The starting design was an antibody Fv that sat against a helix and neighboring loops of its target, a nucleotidyltransferase from Actinomycetota.

Target sequence: MADIERVYRQIAQIAEKEGAQRVILFGSRARGTNLPKSDIDIAVEGCPHPEAFEDAVQNDLWSLLMVDVVNLDETVSPALRAEIERDGRVLYEKAR

Starting design: VH: QVQLQQSGPELEKPGASVKISCKASGYTFTDYYMNWVKQSHGKSLEWIGLIDPDNGRSSYNQKFRGKATLTVDKSSSTAYMDLLSLTSEDSAVYFCARSSEYDEEHWYWGSGTPVTVSS VL: DIELTQSPAIMSASPGEKVTMTCSASSSVDYMHWYQQKSGTSPKRWIYDTSKLVSGVPGRFSGSGSGNSYSLTISSVEAEDDATYYCQQNQLRPLTFGSGTKVEIK

Computed backbone of the complex, before any changes:
Amino acid sequence: MADIERVYRQIAQIAEKEGAQRVILFGSRARGTNLPKSDIDIAVEGCPHPEAFEDAVQNDLWSLLMVDVVNLDETVSPALRAEIERDGRVLYEKAR
Amino acid sequence: QVQLQQSGPELEKPGASVKISCKASGYTFTDYYMNWVKQSHGKSLEWIGLIDPDNGRSSYNQKFRGKATLTVDKSSSTAYMDLLSLTSEDSAVYFCARSSEYDEEHWYWGSGTPVTVSS
Amino acid sequence: DIELTQSPAIMSASPGEKVTMTCSASSSVDYMHWYQQKSGTSPKRWIYDTSKLVSGVPGRFSGSGSGNSYSLTISSVEAEDDATYYCQQNQLRPLTFGSGTKVEIK
Repeated sequence: MADIERVYRQIAQIAEKEGAQRVILFGSRARGTNLPKSDIDIAVEGCPHPEAFEDAVQNDLWSLLMVDVVNLDETVSPALRAEIERDGRVLYEKAR
Repeated sequence: QVQLQQSGPELEKPGASVKISCKASGYTFTDYYMNWVKQSHGKSLEWIGLIDPDNGRSSYNQKFRGKATLTVDKSSSTAYMDLLSLTSEDSAVYFCARSSEYDEEHWYWGSGTPVTVSS
Repeated sequence: DIELTQSPAIMSASPGEKVTMTCSASSSVDYMHWYQQKSGTSPKRWIYDTSKLVSGVPGRFSGSGSGNSYSLTISSVEAEDDATYYCQQNQLRPLTFGSGTKVEIK
């Protein structure tokens, strides 16, 4: 059994440490159509240092799977934004 | 059955380099990560890094960047670690260890390769 | 890096005694893993996911804990339990190990 959920919890831990407001899984893994070695597609919102977040999720996870990070605070195509809204699964949201 | 056969003991001078091998059998080599771990006498285990044999992607403990280089040869199901610019601090037993995101129960370890760097 | 601090470093026990060792993590982790290493051999995965025994590990071993504090217990030690035990985390890279608890059986 693939335990990708452990990797998602690790991403959430990094998001908390880096001060992000929200992280959303999208793409084939969010739709459940992924292959075992498919990239992990995430969108981040409200992150003070999005470059540091991206470096951390790529370098600090136990997994060597590629993580593709979209920063929602930057210009994002309407099609990509719609995909994230349609398929997205929240991995992390900062508590009030 | 899973086996990781490591190359034999090494005796080297300071400033030399050494290449340690880890030959895998009993499983599909490209389905699992290969880790390398250092154990100095009287000290804890230190993780050096890992490599995905399927695509050659690797990641290193920052302490070992510039010291260790991890490679694989898919055709021989063998992982390699090069240690560069040896010093007495590199004297240790080095292990390869198979891991996977999908099987936390079974980490299989090689028998270890002693490396001695004499002054 | 997530540092793991094991205690005690060395302990002695007689056959039949209960033994408990601890592992403290500098940052919260979801799971702790344990290895047994006998002198002159490679480490063996012993307990995984905090409390699950690797197949073949005797039932006298148990693991517990959460967050920053974990433990390994041997309910009634036997001579074959003479070894060093290491905790290990793979929550975030770099993977780290505790410094070990050496159990000496008299």

All structures and outcomes here came from computation, not from measurements of affinity. Binder residues carry HC (heavy chain) or LC (light chain), and all others belong to the target. Numbering is sequential along each chain and follows no antibody scheme.

On the helix, LC Asp30 and LC Asp49 formed salt bridges with Arg9 and Arg6, and LC Gln91 hydrogen-bonded to Gln13. In the loops, LC Asn90, LC Arg93 and LC Leu95 touched Trp62, while HC Tyr33 and HC Leu50 lay against Leu64. HC Asp52 and HC Asp54 paired with Lys37.

Trial 1, HC E101Y, was predicted to boost binding. The glutamate had touched Trp62 and hydrogen-bonded to Ser63. Tyrosine instead lay against Asp3, Ile4, Ser63 and Leu65 and bonded to the Pro36 backbone. A large ring with a polar tip probably suited this partly nonpolar surface, and the variant became the current lead.

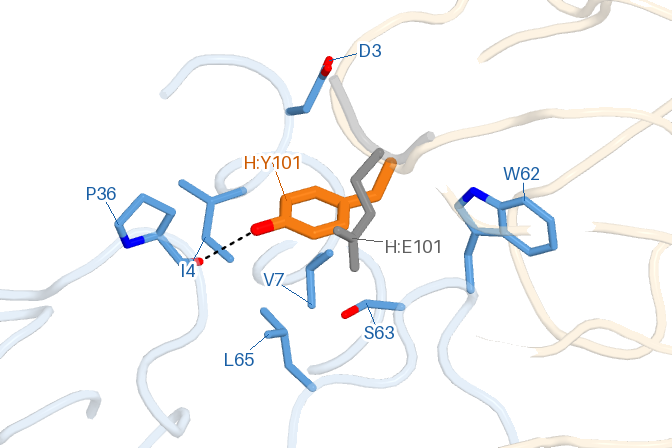
HC E101Y, with the old side chain gray, the new one orange, and target residues including Asp3, Pro36, Ser63 and Leu65 blue. The close-ups each come from a single predicted structure, whose polar contacts are dashed; the text counts only contacts that most of the models share.

In trial 2, LC D30L was predicted to diminish binding relative to the current lead. Leucine touched Arg9 and Gln13 but could not replace the aspartate's salt bridge to Arg9, which apparently mattered more than added packing.

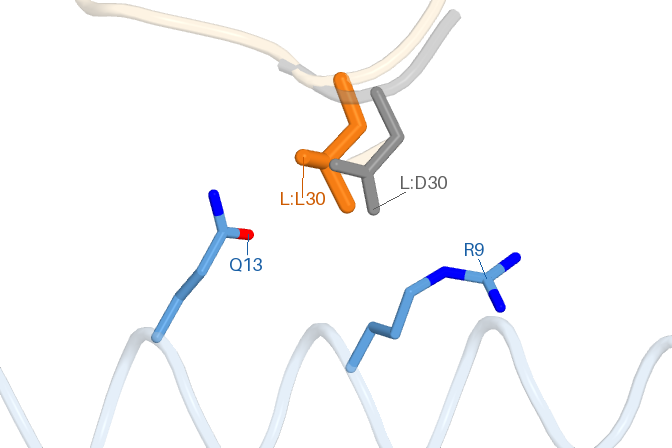
LC D30L beside target Arg9 and Gln13.

HC L50M, in trial 3, boosted predicted binding and was carried forward. Both side chains contacted Trp62 and Leu64, so the contacts alone did not explain the gain. The more flexible methionine may have fitted this nonpolar surface better.

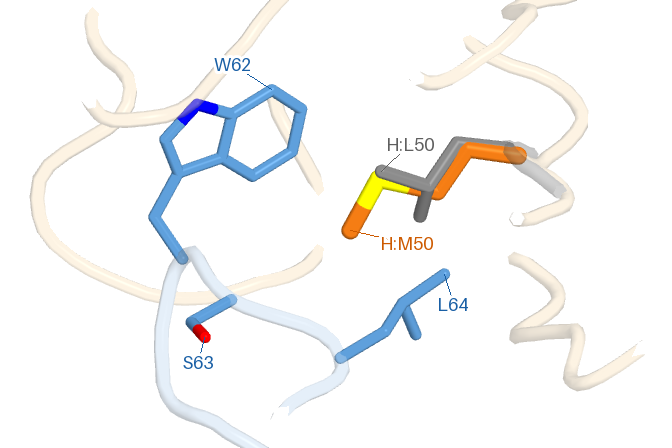
HC L50M with target Trp62, Ser63 and Leu64.

Trial 4 combined HC I51M + HC Y101H + LC D30Y and was predicted to diminish binding. HC position 51 only grazed Leu64 with either residue. The histidine kept contact with Asp3 but not Leu65, and the new LC tyrosine touched Arg9 without a salt bridge. Either loss could have contributed.

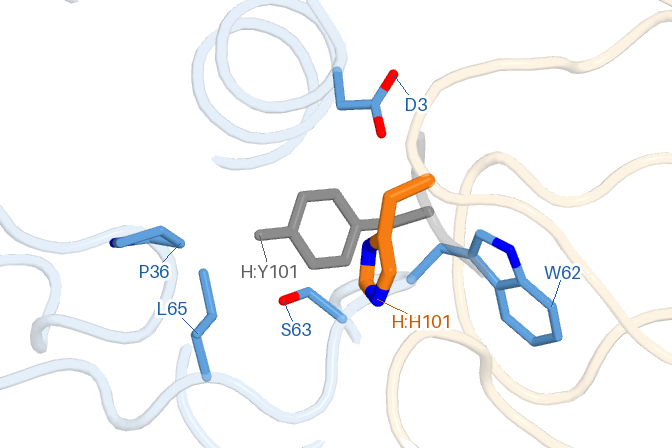
HC Y101H near target Asp3, Ser63 and Leu65.

With LC Q91N in trial 5, predicted binding diminished. The backbone hydrogen bond to Gln10 survived, but Gln13 lost its bonds to this side chain and to the LC Ser28 backbone. Asparagine, one carbon shorter, probably could not reach far enough.

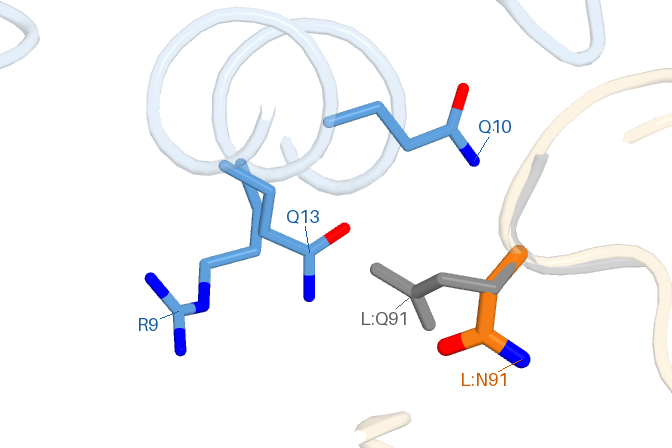
LC Q91N beside target Arg9, Gln10 and Gln13.

Trial 6, HC N35I + LC N90I + LC Q91M, was predicted to diminish binding sharply. Both isoleucines pressed against Trp62, which HC Asn35 had only brushed, and HC Trp47 lost contact with it. Methionine touched Gln13 without glutamine's hydrogen bond. Rearranged packing and lost polar bonding were both plausible causes, with no substitution tested separately.

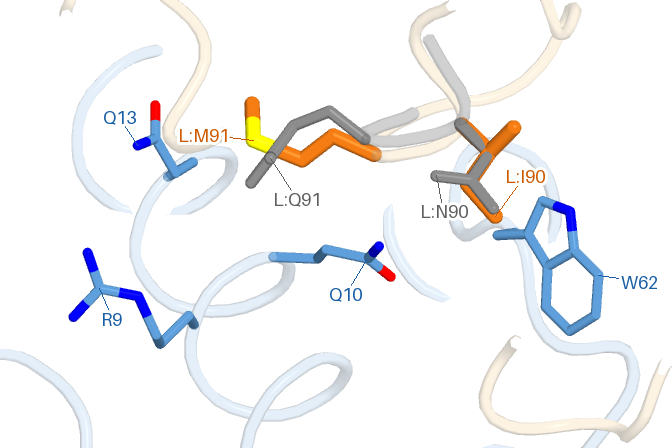
LC Q91M + LC N90I with target Gln10, Gln13 and Trp62.

For LC L95H, trial 7 predicted greatly diminished binding. Histidine still touched Trp62, as leucine had, but HC Trp47 and HC Met50 no longer did. The flat, polar ring seemed to disturb the pocket that the two chains formed around this target residue.

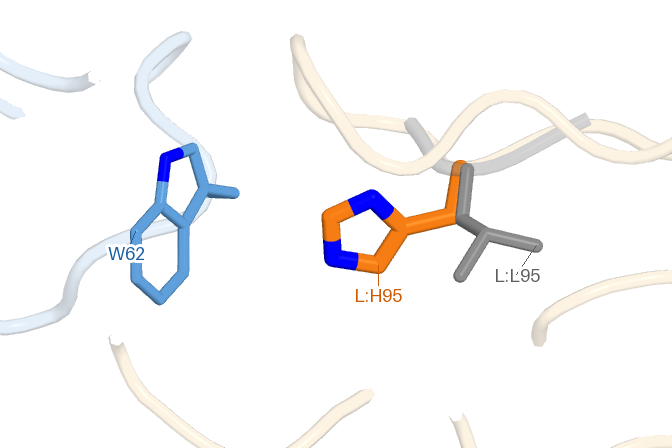
LC L95H next to target Trp62.

Trial 8 introduced LC Q91E, and predicted binding diminished steeply. Glutamate kept the backbone bond to Gln10, but the Gln13 bonds from this position and LC Ser28 disappeared. Although as long as glutamine, it lacks a side-chain hydrogen-bond donor, and its charge may explain why it fared worse than asparagine.

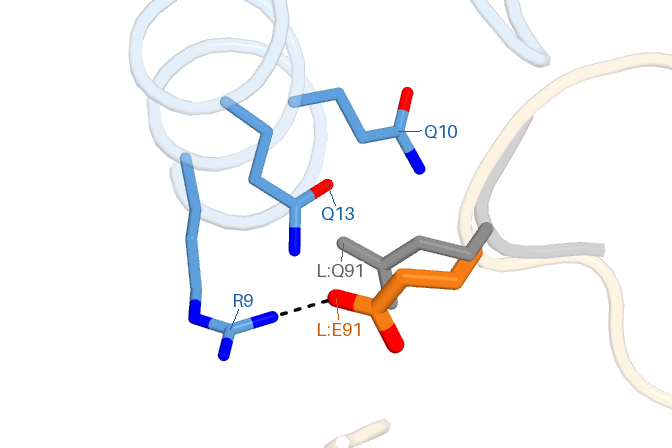
LC Q91E with target Arg9, Gln10 and Gln13.

HC E104L was predicted to diminish binding in trial 9. The glutamate had only skimmed Arg6 and Trp62, whereas leucine settled against Trp62. Nearby, HC Tyr101 traded Asp3 and Leu65 for Lys37. That shift, or the loss of negative charge near Arg6, may have outweighed the new packing.

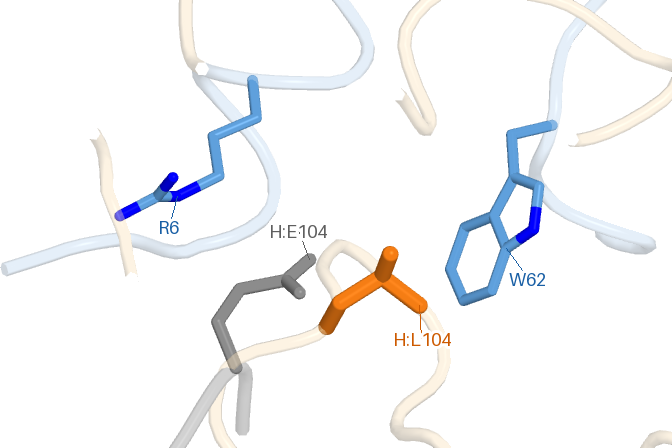
HC E104L near target Arg6 and Trp62.

In trial 10, LC L95E greatly diminished predicted binding. Unlike leucine, glutamate made no lasting contact with the target, and HC Trp47 and HC Trp107 also parted from Trp62. Burying a charge in this nonpolar spot was probably too costly.

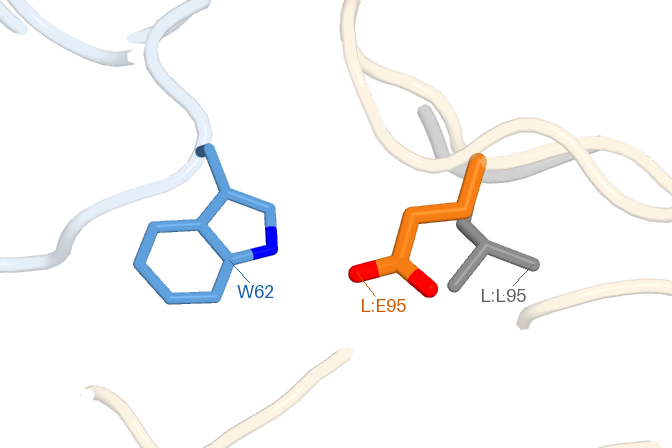
LC L95E beside target Trp62.

Trial 11, LC L95K, was also predicted to diminish binding severely. Lysine preserved contact with Trp62, but HC Trp47 lost it, and HC Arg57 left Met66. Since histidine and both charges had fared badly, this position appeared to need a nonpolar side chain.

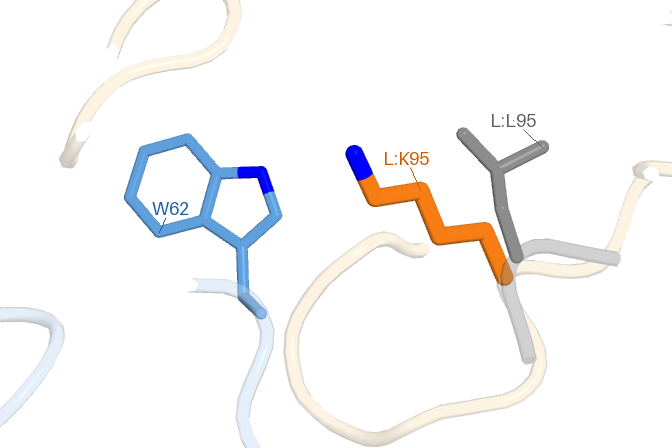
LC L95K with target Trp62.

LC N90F followed in trial 12, with markedly diminished binding predicted. Phenylalanine retained the Trp62 contact and added a backbone bond to Gln10, yet HC Trp107 lost Trp62 and HC Tyr101 lost Asp3 and Leu65. The ring was probably too bulky for the space asparagine had occupied.

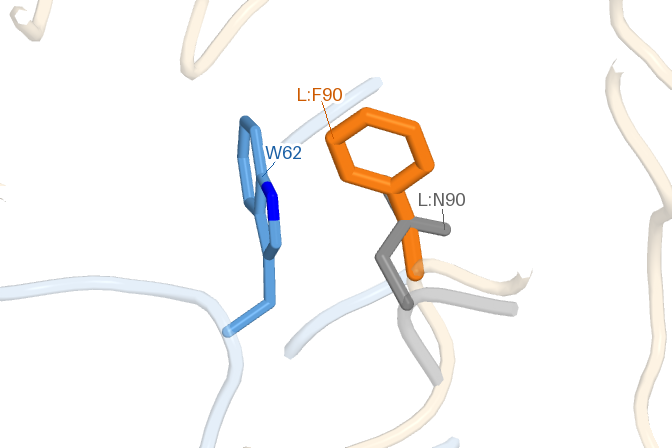
LC N90F next to target Trp62.

Trial 13 tested HC Y101H alone, which was predicted to diminish binding. Histidine touched Lys37 in place of tyrosine's partners, Asp3 and Leu65. The smaller, more polar ring likely covered this surface less well, which could also account for part of trial 4.

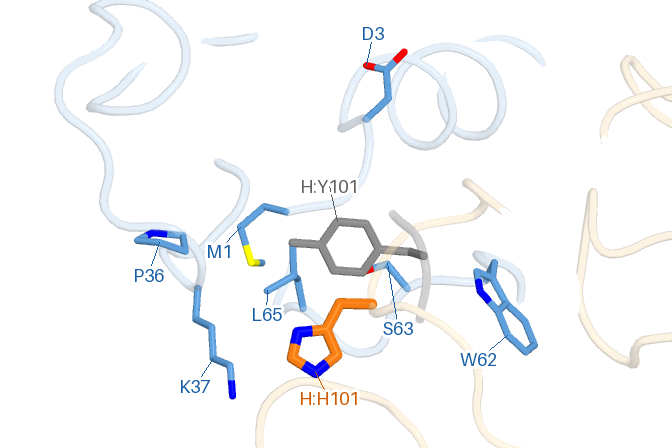
HC Y101H among target Asp3, Lys37 and Leu65.

In trial 14, LC R93K was predicted to boost binding, and it joined HC E101Y + HC L50M in the current lead. Arginine had bonded to the backbones of Gln58, Asn59 and Leu61. Lysine bonded to those of Leu61 and Ser63, keeping the Trp62 contact and the main-chain bond to Asp60. Its compact charged tip may have better suited the carbonyls flanking Trp62.

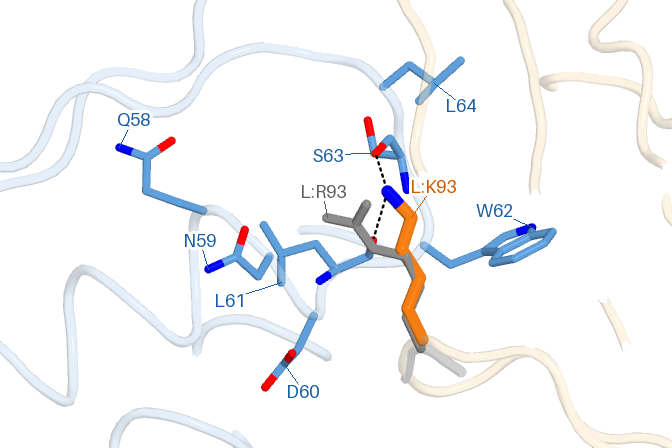
LC R93K along target residues Gln58 to Leu64.

HC N35E, in trial 15, diminished predicted binding. Where asparagine had hardly reached Trp62, glutamate touched it and formed a hydrogen bond. However, HC Trp47 lost Trp62 and LC Lys93 lost its bond to Ser63, suggesting that the new bond came at its neighbors' expense.

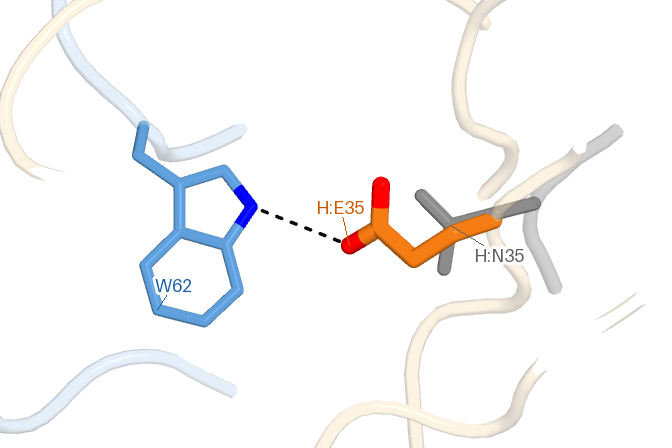
HC N35E beside target Trp62.

Trial 16, HC E105K, left predicted binding essentially unchanged. Neither side chain consistently touched the target, which probably explained why reversing the charge mattered so little. The substitution was not kept.

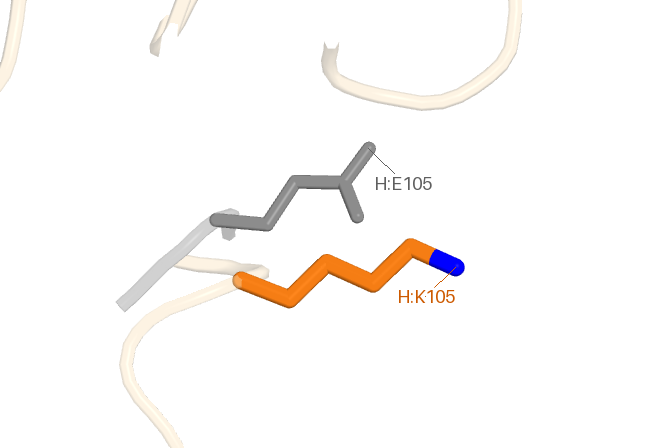
HC E105K, with no target residue close enough to be drawn.

Trial 17 brought together HC S99E + LC Q91N + LC L92F and was predicted to boost binding. The serine had made no stable contact, whereas glutamate touched Trp62 and hydrogen-bonded to it, presumably at the indole NH. Phenylalanine kept leucine's contacts with Gln10, Ile14 and Asp60 and added Gln13, while asparagine again gave up the Gln13 bond. Since LC Q91N had been unfavorable alone, one or both of its companions probably supplied the gain. All three entered the current lead.

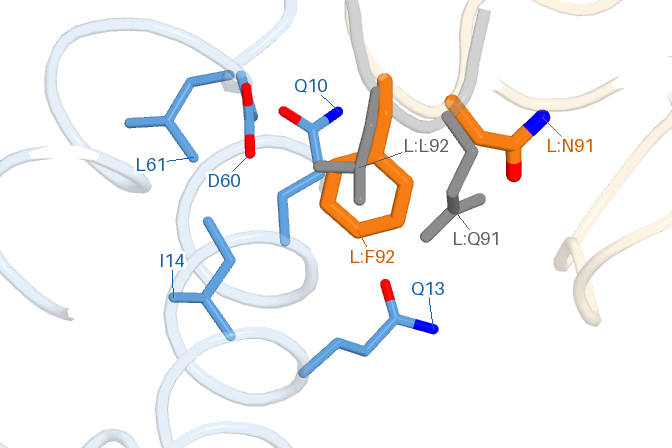
LC L92F + LC Q91N with target Gln10, Gln13, Ile14 and Asp60.

For trial 18, HC Y102D + LC N91G + LC K93R, binding was predicted to diminish sharply. Aspartate lost the tyrosine's faint contacts with Met1 and Asp3. Glycine kept the backbone bond to Gln10 but may have loosened its loop. Arginine returned to Gln58 and Asn59 and gave up Ser63, undoing an earlier gain, though each substitution's share of the loss remained unknown.

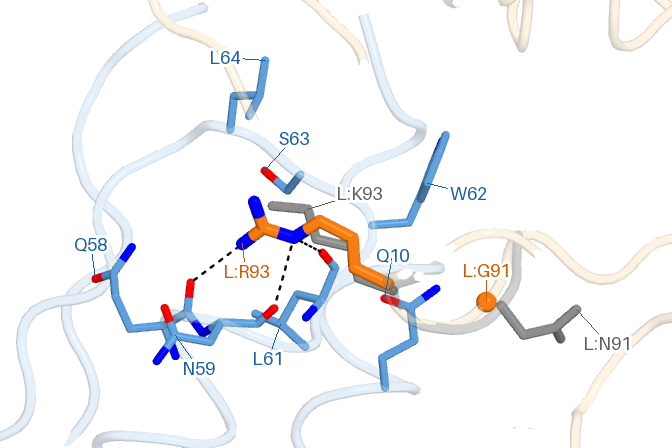
LC K93R + LC N91G near target Gln10, Gln58, Asn59 and Ser63.

The best design overall came from trial 17 and carried HC L50M + HC S99E + HC E101Y + LC Q91N + LC L92F + LC R93K. It was predicted to bind far better than the starting design, with a confidently modelled interface.

Final design: VH: QVQLQQSGPELEKPGASVKISCKASGYTFTDYYMNWVKQSHGKSLEWIGMIDPDNGRSSYNQKFRGKATLTVDKSSSTAYMDLLSLTSEDSAVYFCARESYYDEEHWYWGSGTPVTVSS VL: DIELTQSPAIMSASPGEKVTMTCSASSSVDYMHWYQQKSGTSPKRWIYDTSKLVSGVPGRFSGSGSGNSYSLTISSVEAEDDATYYCQQNNFKPLTFGSGTKVEIK

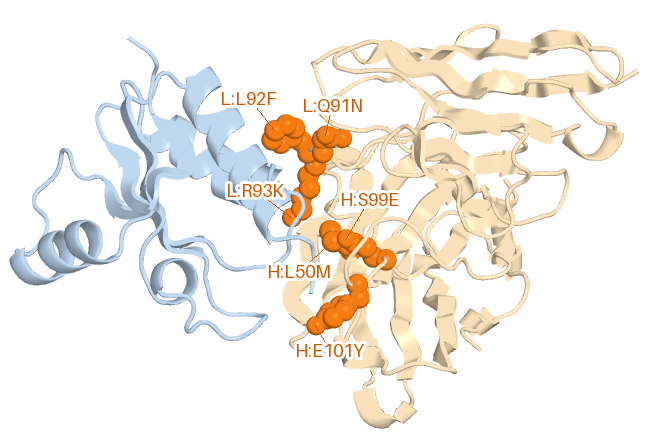
The final complex, with the target pale blue, the binder pale orange and the substituted side chains as orange spheres.

Above all, the predictions favored a close but uncrowded fit around target Trp62: nonpolar LC Leu95, small LC Asn90 and flexible HC Met50, alongside HC Trp47 and HC Trp107. They preferred lysine at LC position 93 for the adjoining target backbone and tyrosine at HC position 101. A hydrogen-bond acceptor at HC position 99 and an aromatic ring at LC position 92 were favored only as part of a combination. Aspartates facing Arg6, Arg9 and Lys37 remained in the best design, although only the Arg9 partner was varied. At LC position 91, glutamine was preferred in single substitutions, so restoring it would be worth testing.

The predictions disfavored polar or charged residues at LC position 95, bulk at LC position 90, glutamate at LC position 91 and loss of the Arg9 salt bridge. New Trp62 contacts from HC positions 35 and 104 were also unfavorable, apparently because they displaced contacts already in place.